Our target is monothiol glutaredoxin-S6 from Arabidopsis thaliana: MESVRSLVEDKPVVIFSKSSCCMSHSIQTLISGFGAKMTVYELDQFSNGQEIEKALVQMGCKPSVPAVFIGQQFIGGANQVMTLQVKNQLAAMLRRAGAIWV

Our starting binder is an antibody Fv: VH: QVQLVESGGGVVRPGRSLRLSCAASGFTFSDYNMNWVRQAPGKGLEWVAYIHRRVGLIYYRDSVKGRFTISRDDSKNTLYLQMNSLRTEDTAVYYCARQGYKKEEGYLLFTGMDVWGLGTTVTVSS VL: DIVMTQSPLSLSVTPGEPASISCRSSQSAVGPGGNNFLDWYLQKPGHSPQLLIYLGSNRASGVPDRFSGSGSGTEYTLKISRVEAEDVGVYYCMQRSPDSITFGQGTKLEIK

The predicted pose of the binder on its target:
């Protein structure tokens, strides 16, 4: 919990991922298309990646990646992001978080 | 030749409406964020409205919210500004402006307004 | 609204001498990636505005290297190392944050 909170602090968008996760890359492509600045942590490349993954599961993220934070708020995984997109809510959320600067 | 050409300006009384158009050519219009910027006679530049590429993210200056509507038709390479309930303080030259961008690692970084039209004049007077 | 304050509002310069224009924002213009979301424009007499500097310090295409931008946070500067007759016009800074896009009042540059 403390590690997750410190990693998302003062960042408008954070995605926890693994290098082999195709769904995470699809979400990254979607978000980058808005011009949103995002920070991606590839957990399989960190020595404490399993600790972070455990914390994400404890927060209710199943599967543990992708895990998406916008404005330090836990959004969820790929399904939750795509639901926001279908409802035309994702772009406005990214803007309010300061992730899209025009 | 990258070009923006505004049209639809004119002289109208307060409370009336005008629709401005901006025809784009020489670039892929749907790839670019677009702006309206105005300049009152003898005054400085004033940003009016902005519309995001490919998505419906739209911003307005506070003084025009609820009266002006920015829109785009990517199939016609055209930007629009519908101006309702016009006031004398809306009198200005209205410019259409394209916002540039750079591809950065993992996102698009938007830059400045790199292409401008010549403007169209709107005069609101009794 | 974010207020942009330019100084000076008018500037008279001998050709070949340097010029400096400052721009102060009521809020920081630093955004994602540490980029400065502050641009500079020149409007020559009778012309549309043209982009000079974007993101604080980057020259736009075709802009001579005698123009430079610097600053961060709330304070930004445009410098012209040696002013030429073609540099006459009104200079505007502009900040662009998620909720506000605001020009400064402009600085008129004239040749002595």
């Amino acid at each position: 919990m403390e590690s997750v909170r410190s990693l998302v602090e003062d960042k408008p968008v954070v995605i926890f991922s693994k290098s082999s996760c195709c769904m995470s890359h699809s979400i990254q492509t979607l978000i980058s298309g808005f011009g949103a600045k995002m920070t991606v942590y590839e957990l399989d490349q960190f020595s404490n990646g399993q600790e972070i993954e455990k914390a994400l599961v404890q927060m209710g993220c199943k599967p543990s990646v992708p895990a998406v934070f916008i404005g330090q708020q836990f959004i969820g995984g790929a399904n939750q992001v795509m639901t926001l997109q279908v409802k035309n809510q994702l772009a406005a959320m990214l803007r309010r978080a300061g992730a899209i600067w025009v | 030749q990258v070009q923006l050409v505004e049209s639809g300006g004119g002289v109208v009384r307060p409370g009336r409406s005008l629709r401005l158009s901006c025809a784009a050519s020489g670039f892929t219009f749907s790839d670019y964020n677009m702006n309206w910027v105005r300049q009152a006679p003898g005054k400085g530049l004033e940003w009016v409205a902005y519309i995001h590429r490919r998505v419906g993210l739209i911003y307005y200056r506070d003084s025009v919210k609820g009266r002006f509507t920015i829109s785009r038709d990517d199939s016609k390479n055209t930007l629009y500004l519908q101006m309702n309930s016009l006031r004398t303080e809306d009198t200005a030259v209205y410019y259409c402006a394209r916002q540039g961008y750079k591809k950065e690692e993992g996102y698009l970084l938007f830059t400045g307004m790199d292409v401008w039209g010549l403007g169209t004049t709107v005069t609101v007077s009794s | 609204d974010i207020v942009m304050t330019q100084s000076p509002l008018s500037l008279s310069v001998t050709p070949g001498e340097p010029a400096s224009i400052s721009c102060r924002s009521s809020q920081s213009a630093v955004g994602p990636g540490g980029n400065n979301f502050l641009d500079w424009y020149l409007q020559k007499p009778g012309h549309s505005p043209q982009l000079l500097i974007y993101l604080g310090s980057n020259r736009a295409s075709g802009v001579p290297d005698r123009f430079s931008g610097s600053g961060s946070g709330t304070e930004y500067t445009l410098k012209i190392s040696r002013v030429e007759a073609e540099d006459v016009g009104v200079y505007y800074c502009m900040q662009r944050s998620p909720d506000s896009i605001t020009f400064g009042q402009g600085t008129k540059l004239e040749i002595k």

The site joins two stretches of the target: G33 to K37, where a helix runs into a loop, and the tail from R95 to W101 and V102. Binder residues carry the label VH or VL, and numbering is sequential along each chain. Every structure and outcome here is computed, and none is measured. Each mutant is made from the best design so far, which we call the template.

We begin with VL I101Y in CDR-L3, where the isoleucine just grazes target V102. Against the target, this mutant is predicted to perform worse than the template. It cannot be placed reliably, so we can only guess that tyrosine is too bulky here.

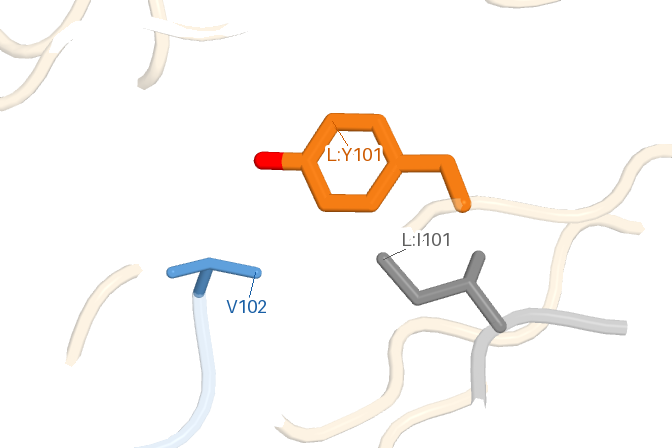
VL I101Y beside target V102, with the old side chain gray, the new one orange and the target blue. In every panel, a dashed line is a polar contact in that particular model; the text goes by what most predictions agree on, which may be fewer bonds.

VL P32G replaces a CDR-L1 proline resting on target K37 and W101. Judged against the template, it confers diminished predicted binding. No dependable pose emerges, but glycine lacks the ring's packing surface and may loosen the loop.

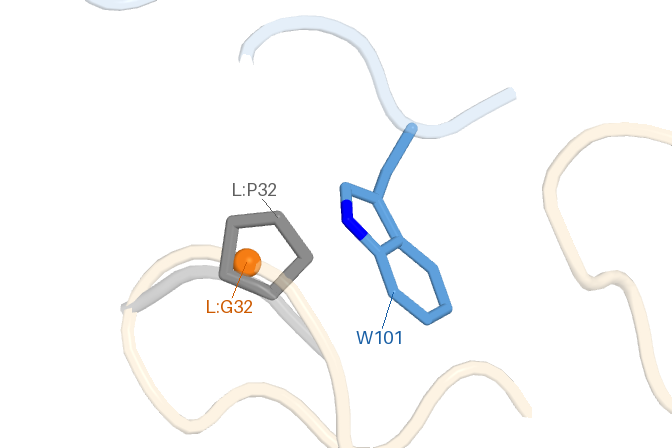
VL P32G near target W101, with the old binder laid onto the new pose.

Now we pair VH R54K in CDR-H2 with VL G33W in CDR-L1. The arginine has no consistent contact, and the glycine brushes target K37. The computed call: slightly better, and this becomes the template. The lysine packs against target G33 and F34, and the tryptophan against target K37 and A99, while VL P32 leaves that K37. Added packing probably helps, though we cannot apportion the credit.

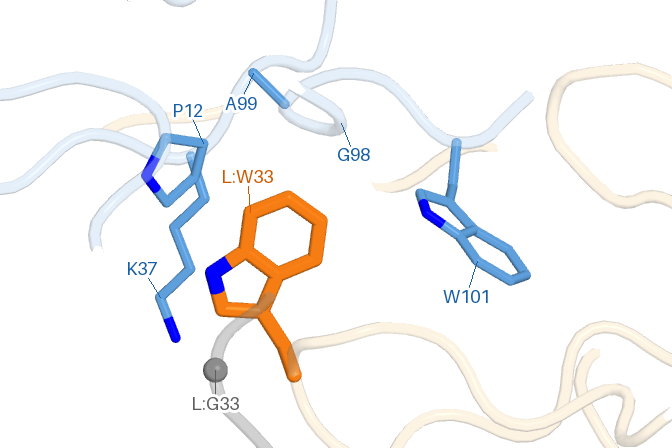
VL G33W among target P12, K37, G98, A99 and W101.

Next come VH L108I in CDR-H3 and VL G31V in CDR-L1. The leucine lies against target G33, and the glycine skims target W101. Built from the template, this mutant is the weaker predicted binder. It has no trustworthy pose, and the cause remains open.

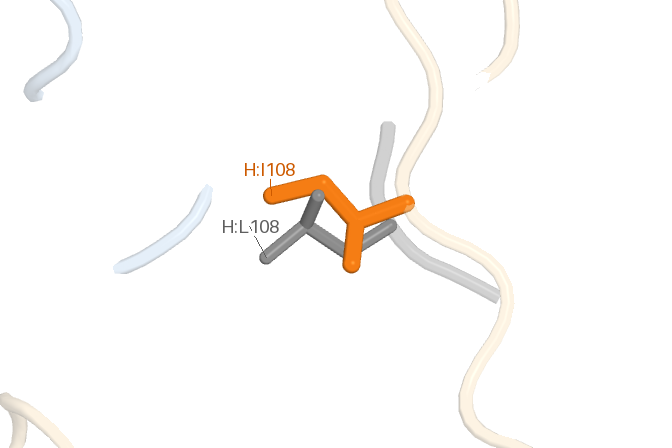
VH L108I, with the old binder laid onto the new pose and no target residue close enough to draw.

Suppose VH L108I comes with VH G106N instead, replacing a CDR-H3 glycine at the fringe of target S32 and M38. Following these edits, modelled binding is essentially unaltered, so we keep the template. Both new side chains touch only lightly. Elsewhere, packing gains may offset a lost hydrogen bond to target G33 and a lost salt bridge to target R95.

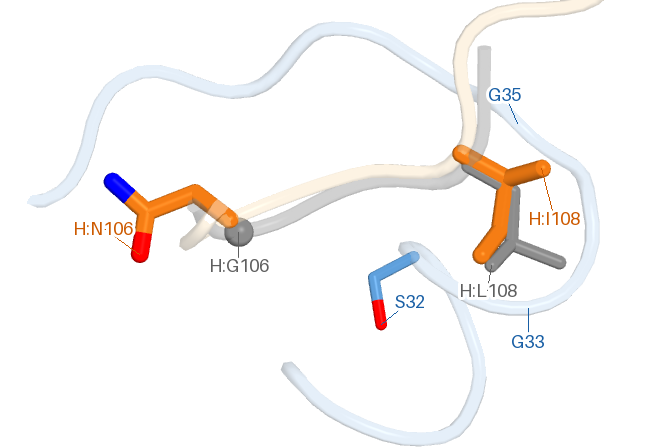
VH L108I and G106N with target S32, G33 and G35.

Now take VH H52N, VH G106N and VL G31V. The CDR-H2 histidine packs against target F34 and hydrogen-bonds to its backbone, while both glycines make only glancing contact. This mutant is predicted to perform better than the template, and replaces it. VH N52 bonds to the backbone of target G33, VH N106 reaches target M38 and V40, and VL V31 meets target W101. VL S97 also gains a backbone hydrogen bond with target V102. Filling space beside the glycines plausibly helps, but their earlier results suggest the combination matters.

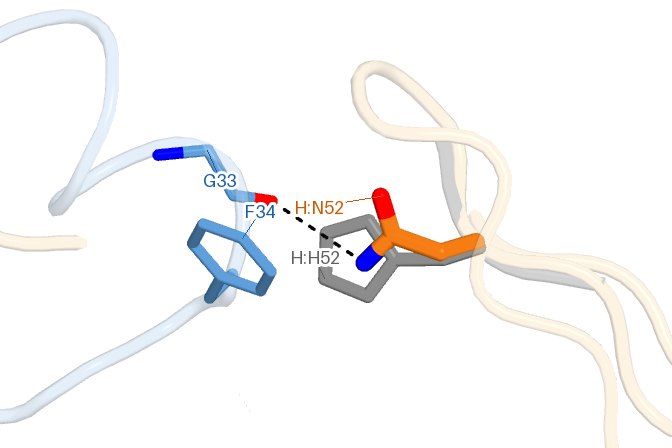
VH H52N near target G33 and F34, with the old binder laid onto the new pose.

In CDR-L1, we combine VL V31N, W33N and F37Y. The valine and phenylalanine contact target W101; the tryptophan covers target P12 and K37 and bonds to the backbone of target G98. Judged against the template, these edits confer greatly diminished predicted binding. There is no reliable pose, but more polar side chains may suit this largely nonpolar patch poorly.

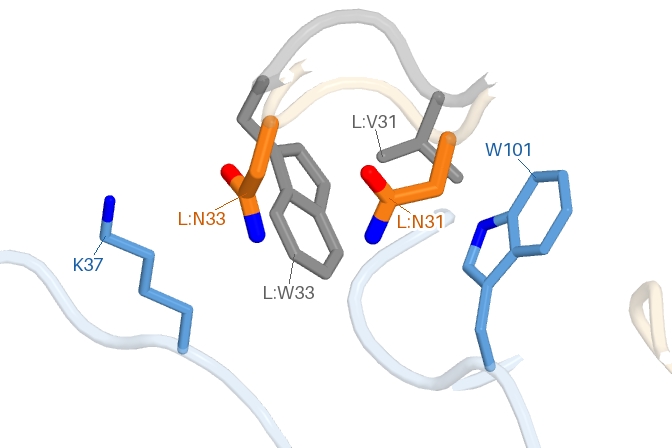
VL W33N and V31N near target K37 and W101, with the old binder laid onto the new pose.

VH L108I with VL V31N changes a leucine now grazing target G35 and the valine against target W101. The computed call: worse. Placement is uncertain, though an amide may be a poorer neighbour for the indole ring than valine is.

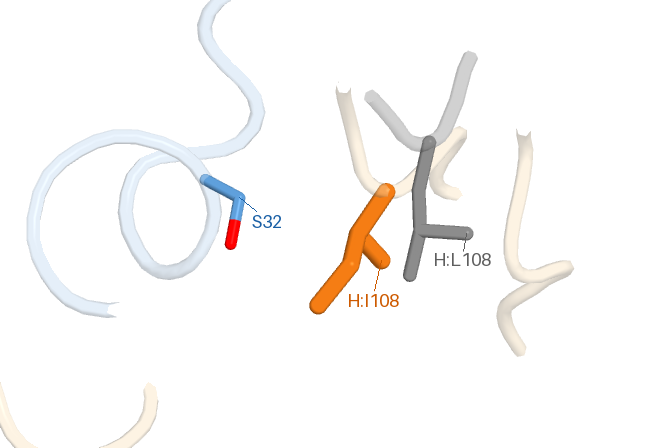
VH L108I beside target S32.

Consider VL S28R with VL R96I. The CDR-L1 serine has no regular partner, while the CDR-L3 arginine packs against target V102 and hydrogen-bonds to its backbone. This mutant is expected to be by far the weaker binder. No clear pose results; isoleucine's side chain cannot supply that bond, which may contribute.

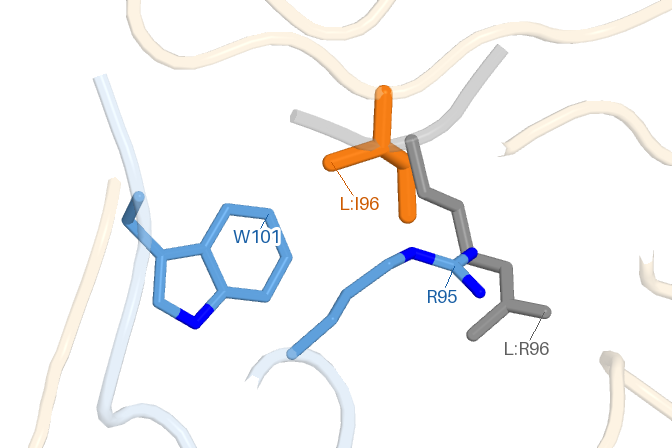
VL R96I with target R95 and W101, the old binder laid onto the new pose.

VH Q99F in CDR-H3 and VL S100Y in CDR-L3 replace two residues that only just reach target V102. Following these edits, predicted binding is sharply reduced. The complex cannot be modelled confidently; perhaps the rings crowd the target's tail or remove useful polar groups.

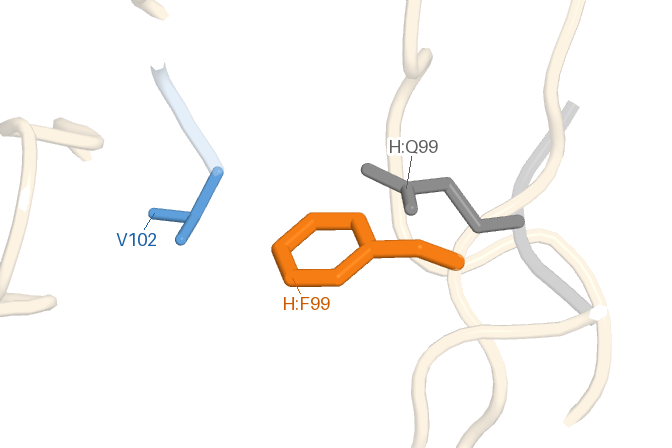
VH Q99F beside target V102.

Now we make VH N52T, Y59D and Y107I. The asparagine bonds to target G33, the CDR-H2 tyrosine engages target R95 and V102, and the CDR-H3 tyrosine lies on target A36 and K37. This mutant is predicted to perform on par with the template, which stays. The pose shifts: aspartate forms a salt bridge with target R95, isoleucine spans target G35 to K37, and threonine brushes target V102. The gains may balance losing the G33 bond and the packing on target M38 and V40.

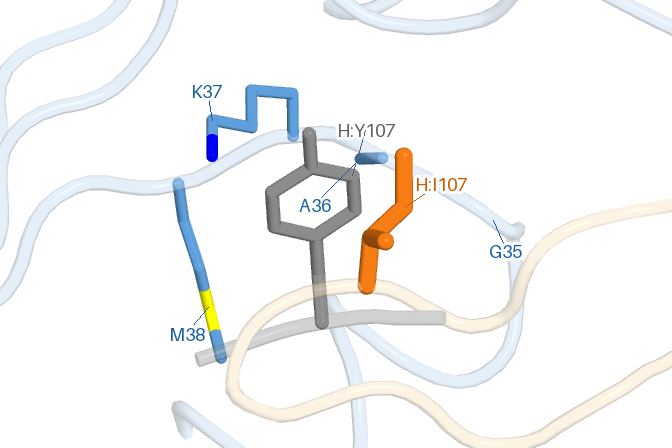
VH Y107I with target G35, A36, K37 and M38.

VL V31G and W33G restore the starting glycines where side chains now meet target W101, P12 and K37. Judged against the template, they confer diminished modelled binding. The glycines scarcely reach target W101 and K37, and hydrogen bonds to target R95 and V102 disappear elsewhere. Together, these side chains probably help seat the binder.

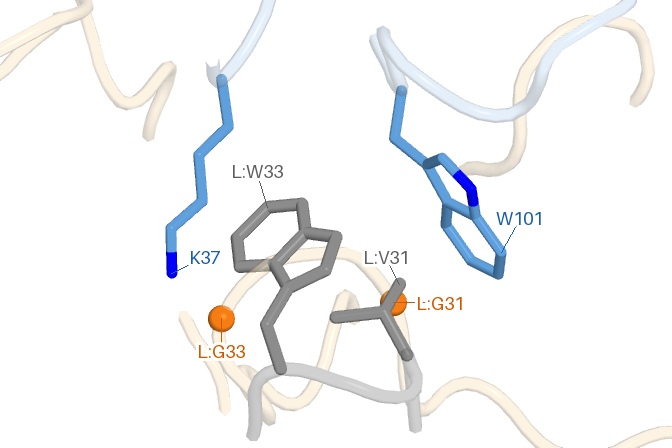
VL W33G and V31G near target K37 and W101, with the old binder laid onto the new pose.

Next are VH Q99Y, VL S97Q and VL D99Y. The serine shares a backbone hydrogen bond with target V102, which the other two lightly touch; the aspartate also grazes target R95. The computed call: far worse. Without a credible pose, we can only suspect that three larger side chains disturb the tail's surroundings.

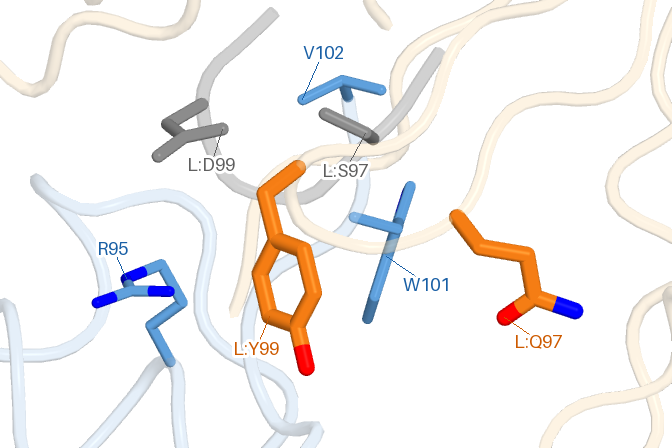
VL S97Q and D99Y with target R95, W101 and V102.

In CDR-L3, VL P98F and I101Y replace a proline against target R95 and W101 and an isoleucine now packed against target V102. This mutant is much the weaker predicted binder. Its pose is unresolved, but crowding would fit the earlier result for VL I101Y alone.

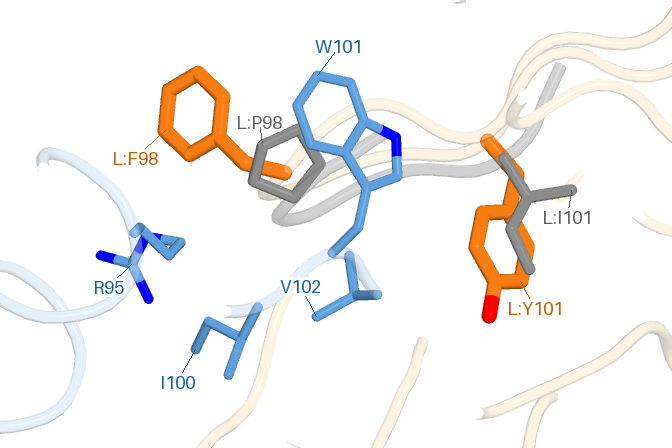
VL P98F and I101Y with target R95, I100, W101 and V102.

What about VH L108I by itself? The leucine makes marginal contact with target G35. Following this edit, predicted binding is about the same, and the template stays. Isoleucine skims target S32 and G35, while VH N106 loses its packing on target M38. This peripheral position apparently accepts either isomer.

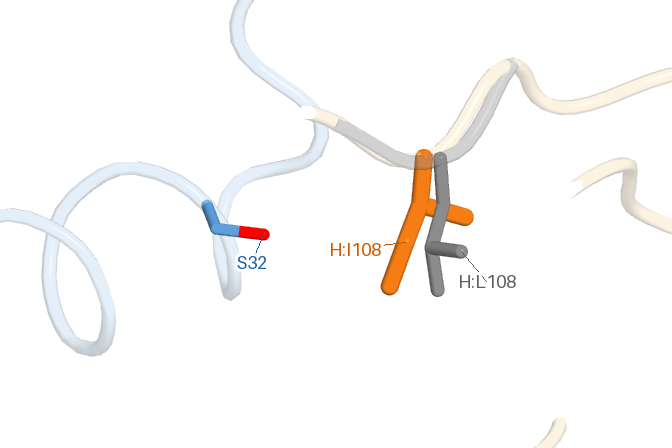
VH L108I near target S32.

VH Q99L changes only the glutamine at the edge of target V102. Against the target, this mutant is predicted to perform far worse than the template. We have no firm pose, but leucine is similar in size, so the polar amide may be what matters. Both aromatic replacements also removed it.

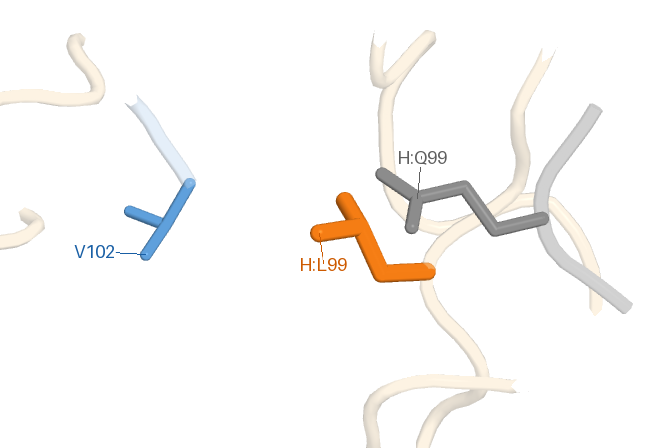
VH Q99L beside target V102.

VL R96L changes only the arginine holding target V102. Judged against the template, it confers greatly diminished predicted binding. Placement is again unreliable. Like isoleucine, leucine offers neither a side-chain hydrogen bond nor a positive charge, both plausibly useful at the target's C-terminus.

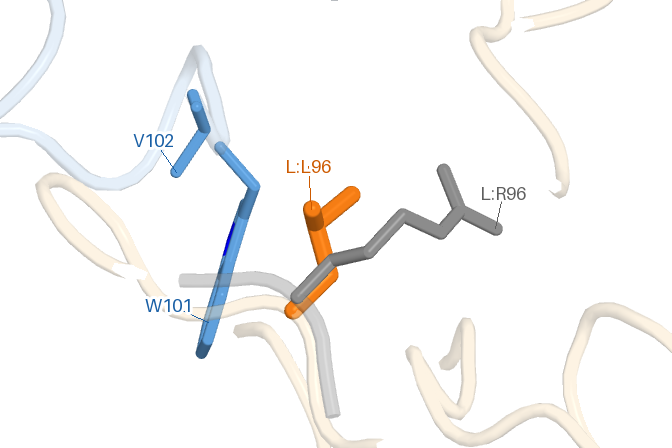
VL R96L with target W101 and V102.

VH R53S shortens a CDR-H2 arginine that now only brushes target S32. The computed call: better, and this becomes the template. Serine makes no lasting contact with the target, so the contacts do not explain the gain.

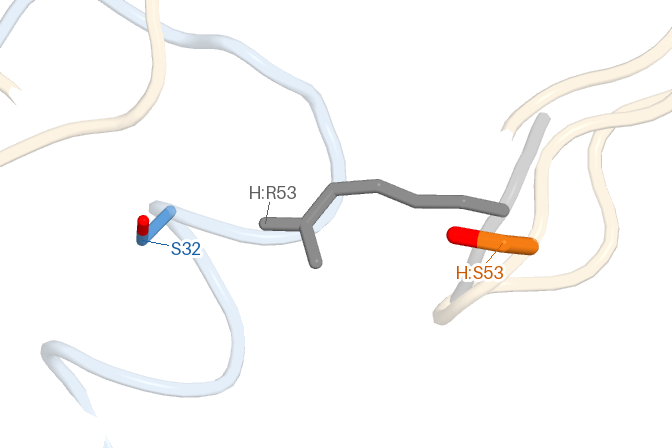
VH R53S near target S32.

Now we combine VH K54I, VH N106G and VL W33N. The lysine meets target G33, the asparagine target M38 and V40, and the tryptophan target P12, K37, G98 and A99. Built from the template, this mutant is by far the weaker predicted binder. Isoleucine keeps the lysine's contact, but glycine hardly reaches the target, and VL N33 retains only target K37. Those losses probably outweigh the contacts gained elsewhere.

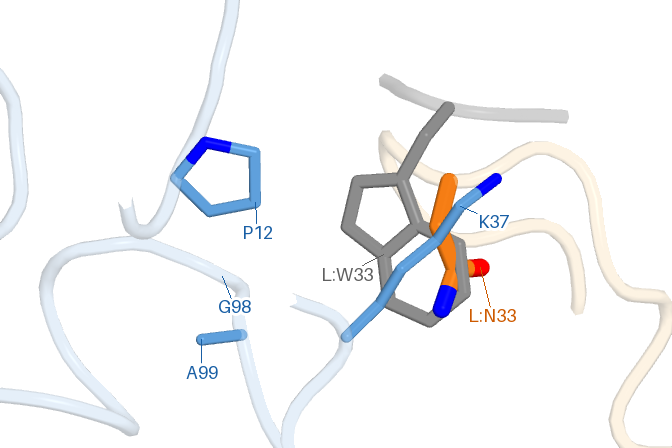
VL W33N with target P12, K37, G98 and A99.

The best design carries VH H52N, R53S, R54K and G106N with VL G31V and G33W: VH: QVQLVESGGGVVRPGRSLRLSCAASGFTFSDYNMNWVRQAPGKGLEWVAYINSKVGLIYYRDSVKGRFTISRDDSKNTLYLQMNSLRTEDTAVYYCARQGYKKEENYLLFTGMDVWGLGTTVTVSS VL: DIVMTQSPLSLSVTPGEPASISCRSSQSAVVPWGNNFLDWYLQKPGHSPQLLIYLGSNRASGVPDRFSGSGSGTEYTLKISRVEAEDVGVYYCMQRSPDSITFGQGTKLEIK

It is predicted to bind far better than the start, with moderate confidence in the modelled interface.

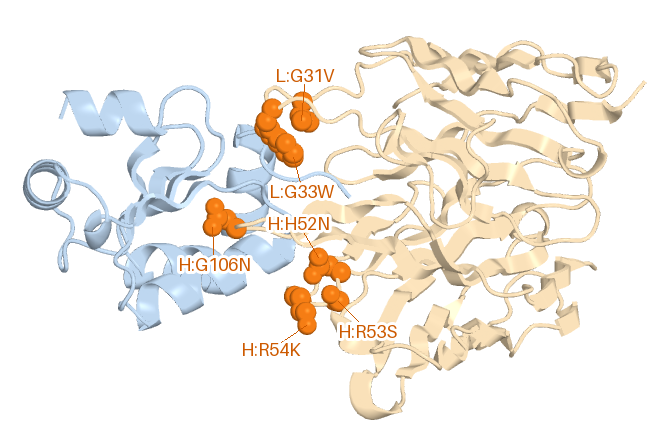
The final complex, with the target pale blue, the binder pale orange and side chains that differ from the start as orange spheres.

So what does this target want? Around target V102, the predictions favor arginine at VL 96 and glutamine at VH 99, supported by the VL S97 backbone and packing from VL I101, VH Y50 and VH Y59. Around target W101, they favor the nonpolar VL V31, F37 and P98, with proline kept at VL 32 and a broad tryptophan at VL 33 reaching target P12, K37 and A99.

Along target G33 to V40, they favor asparagines at VH 52 and 106, packing from VH K54, V55, L57, Y107 and F110, and serine over arginine at VH 53. Many of these preferences rest on grouped edits or contacts alone, and there is some latitude at VH 108 and, jointly, at VH 52, 59 and 107. The predictions argue against hydrophobic replacements for VL R96 or VH Q99, extra aromatic bulk around the target's tail, and stripping CDR-L1 of its nonpolar side chains.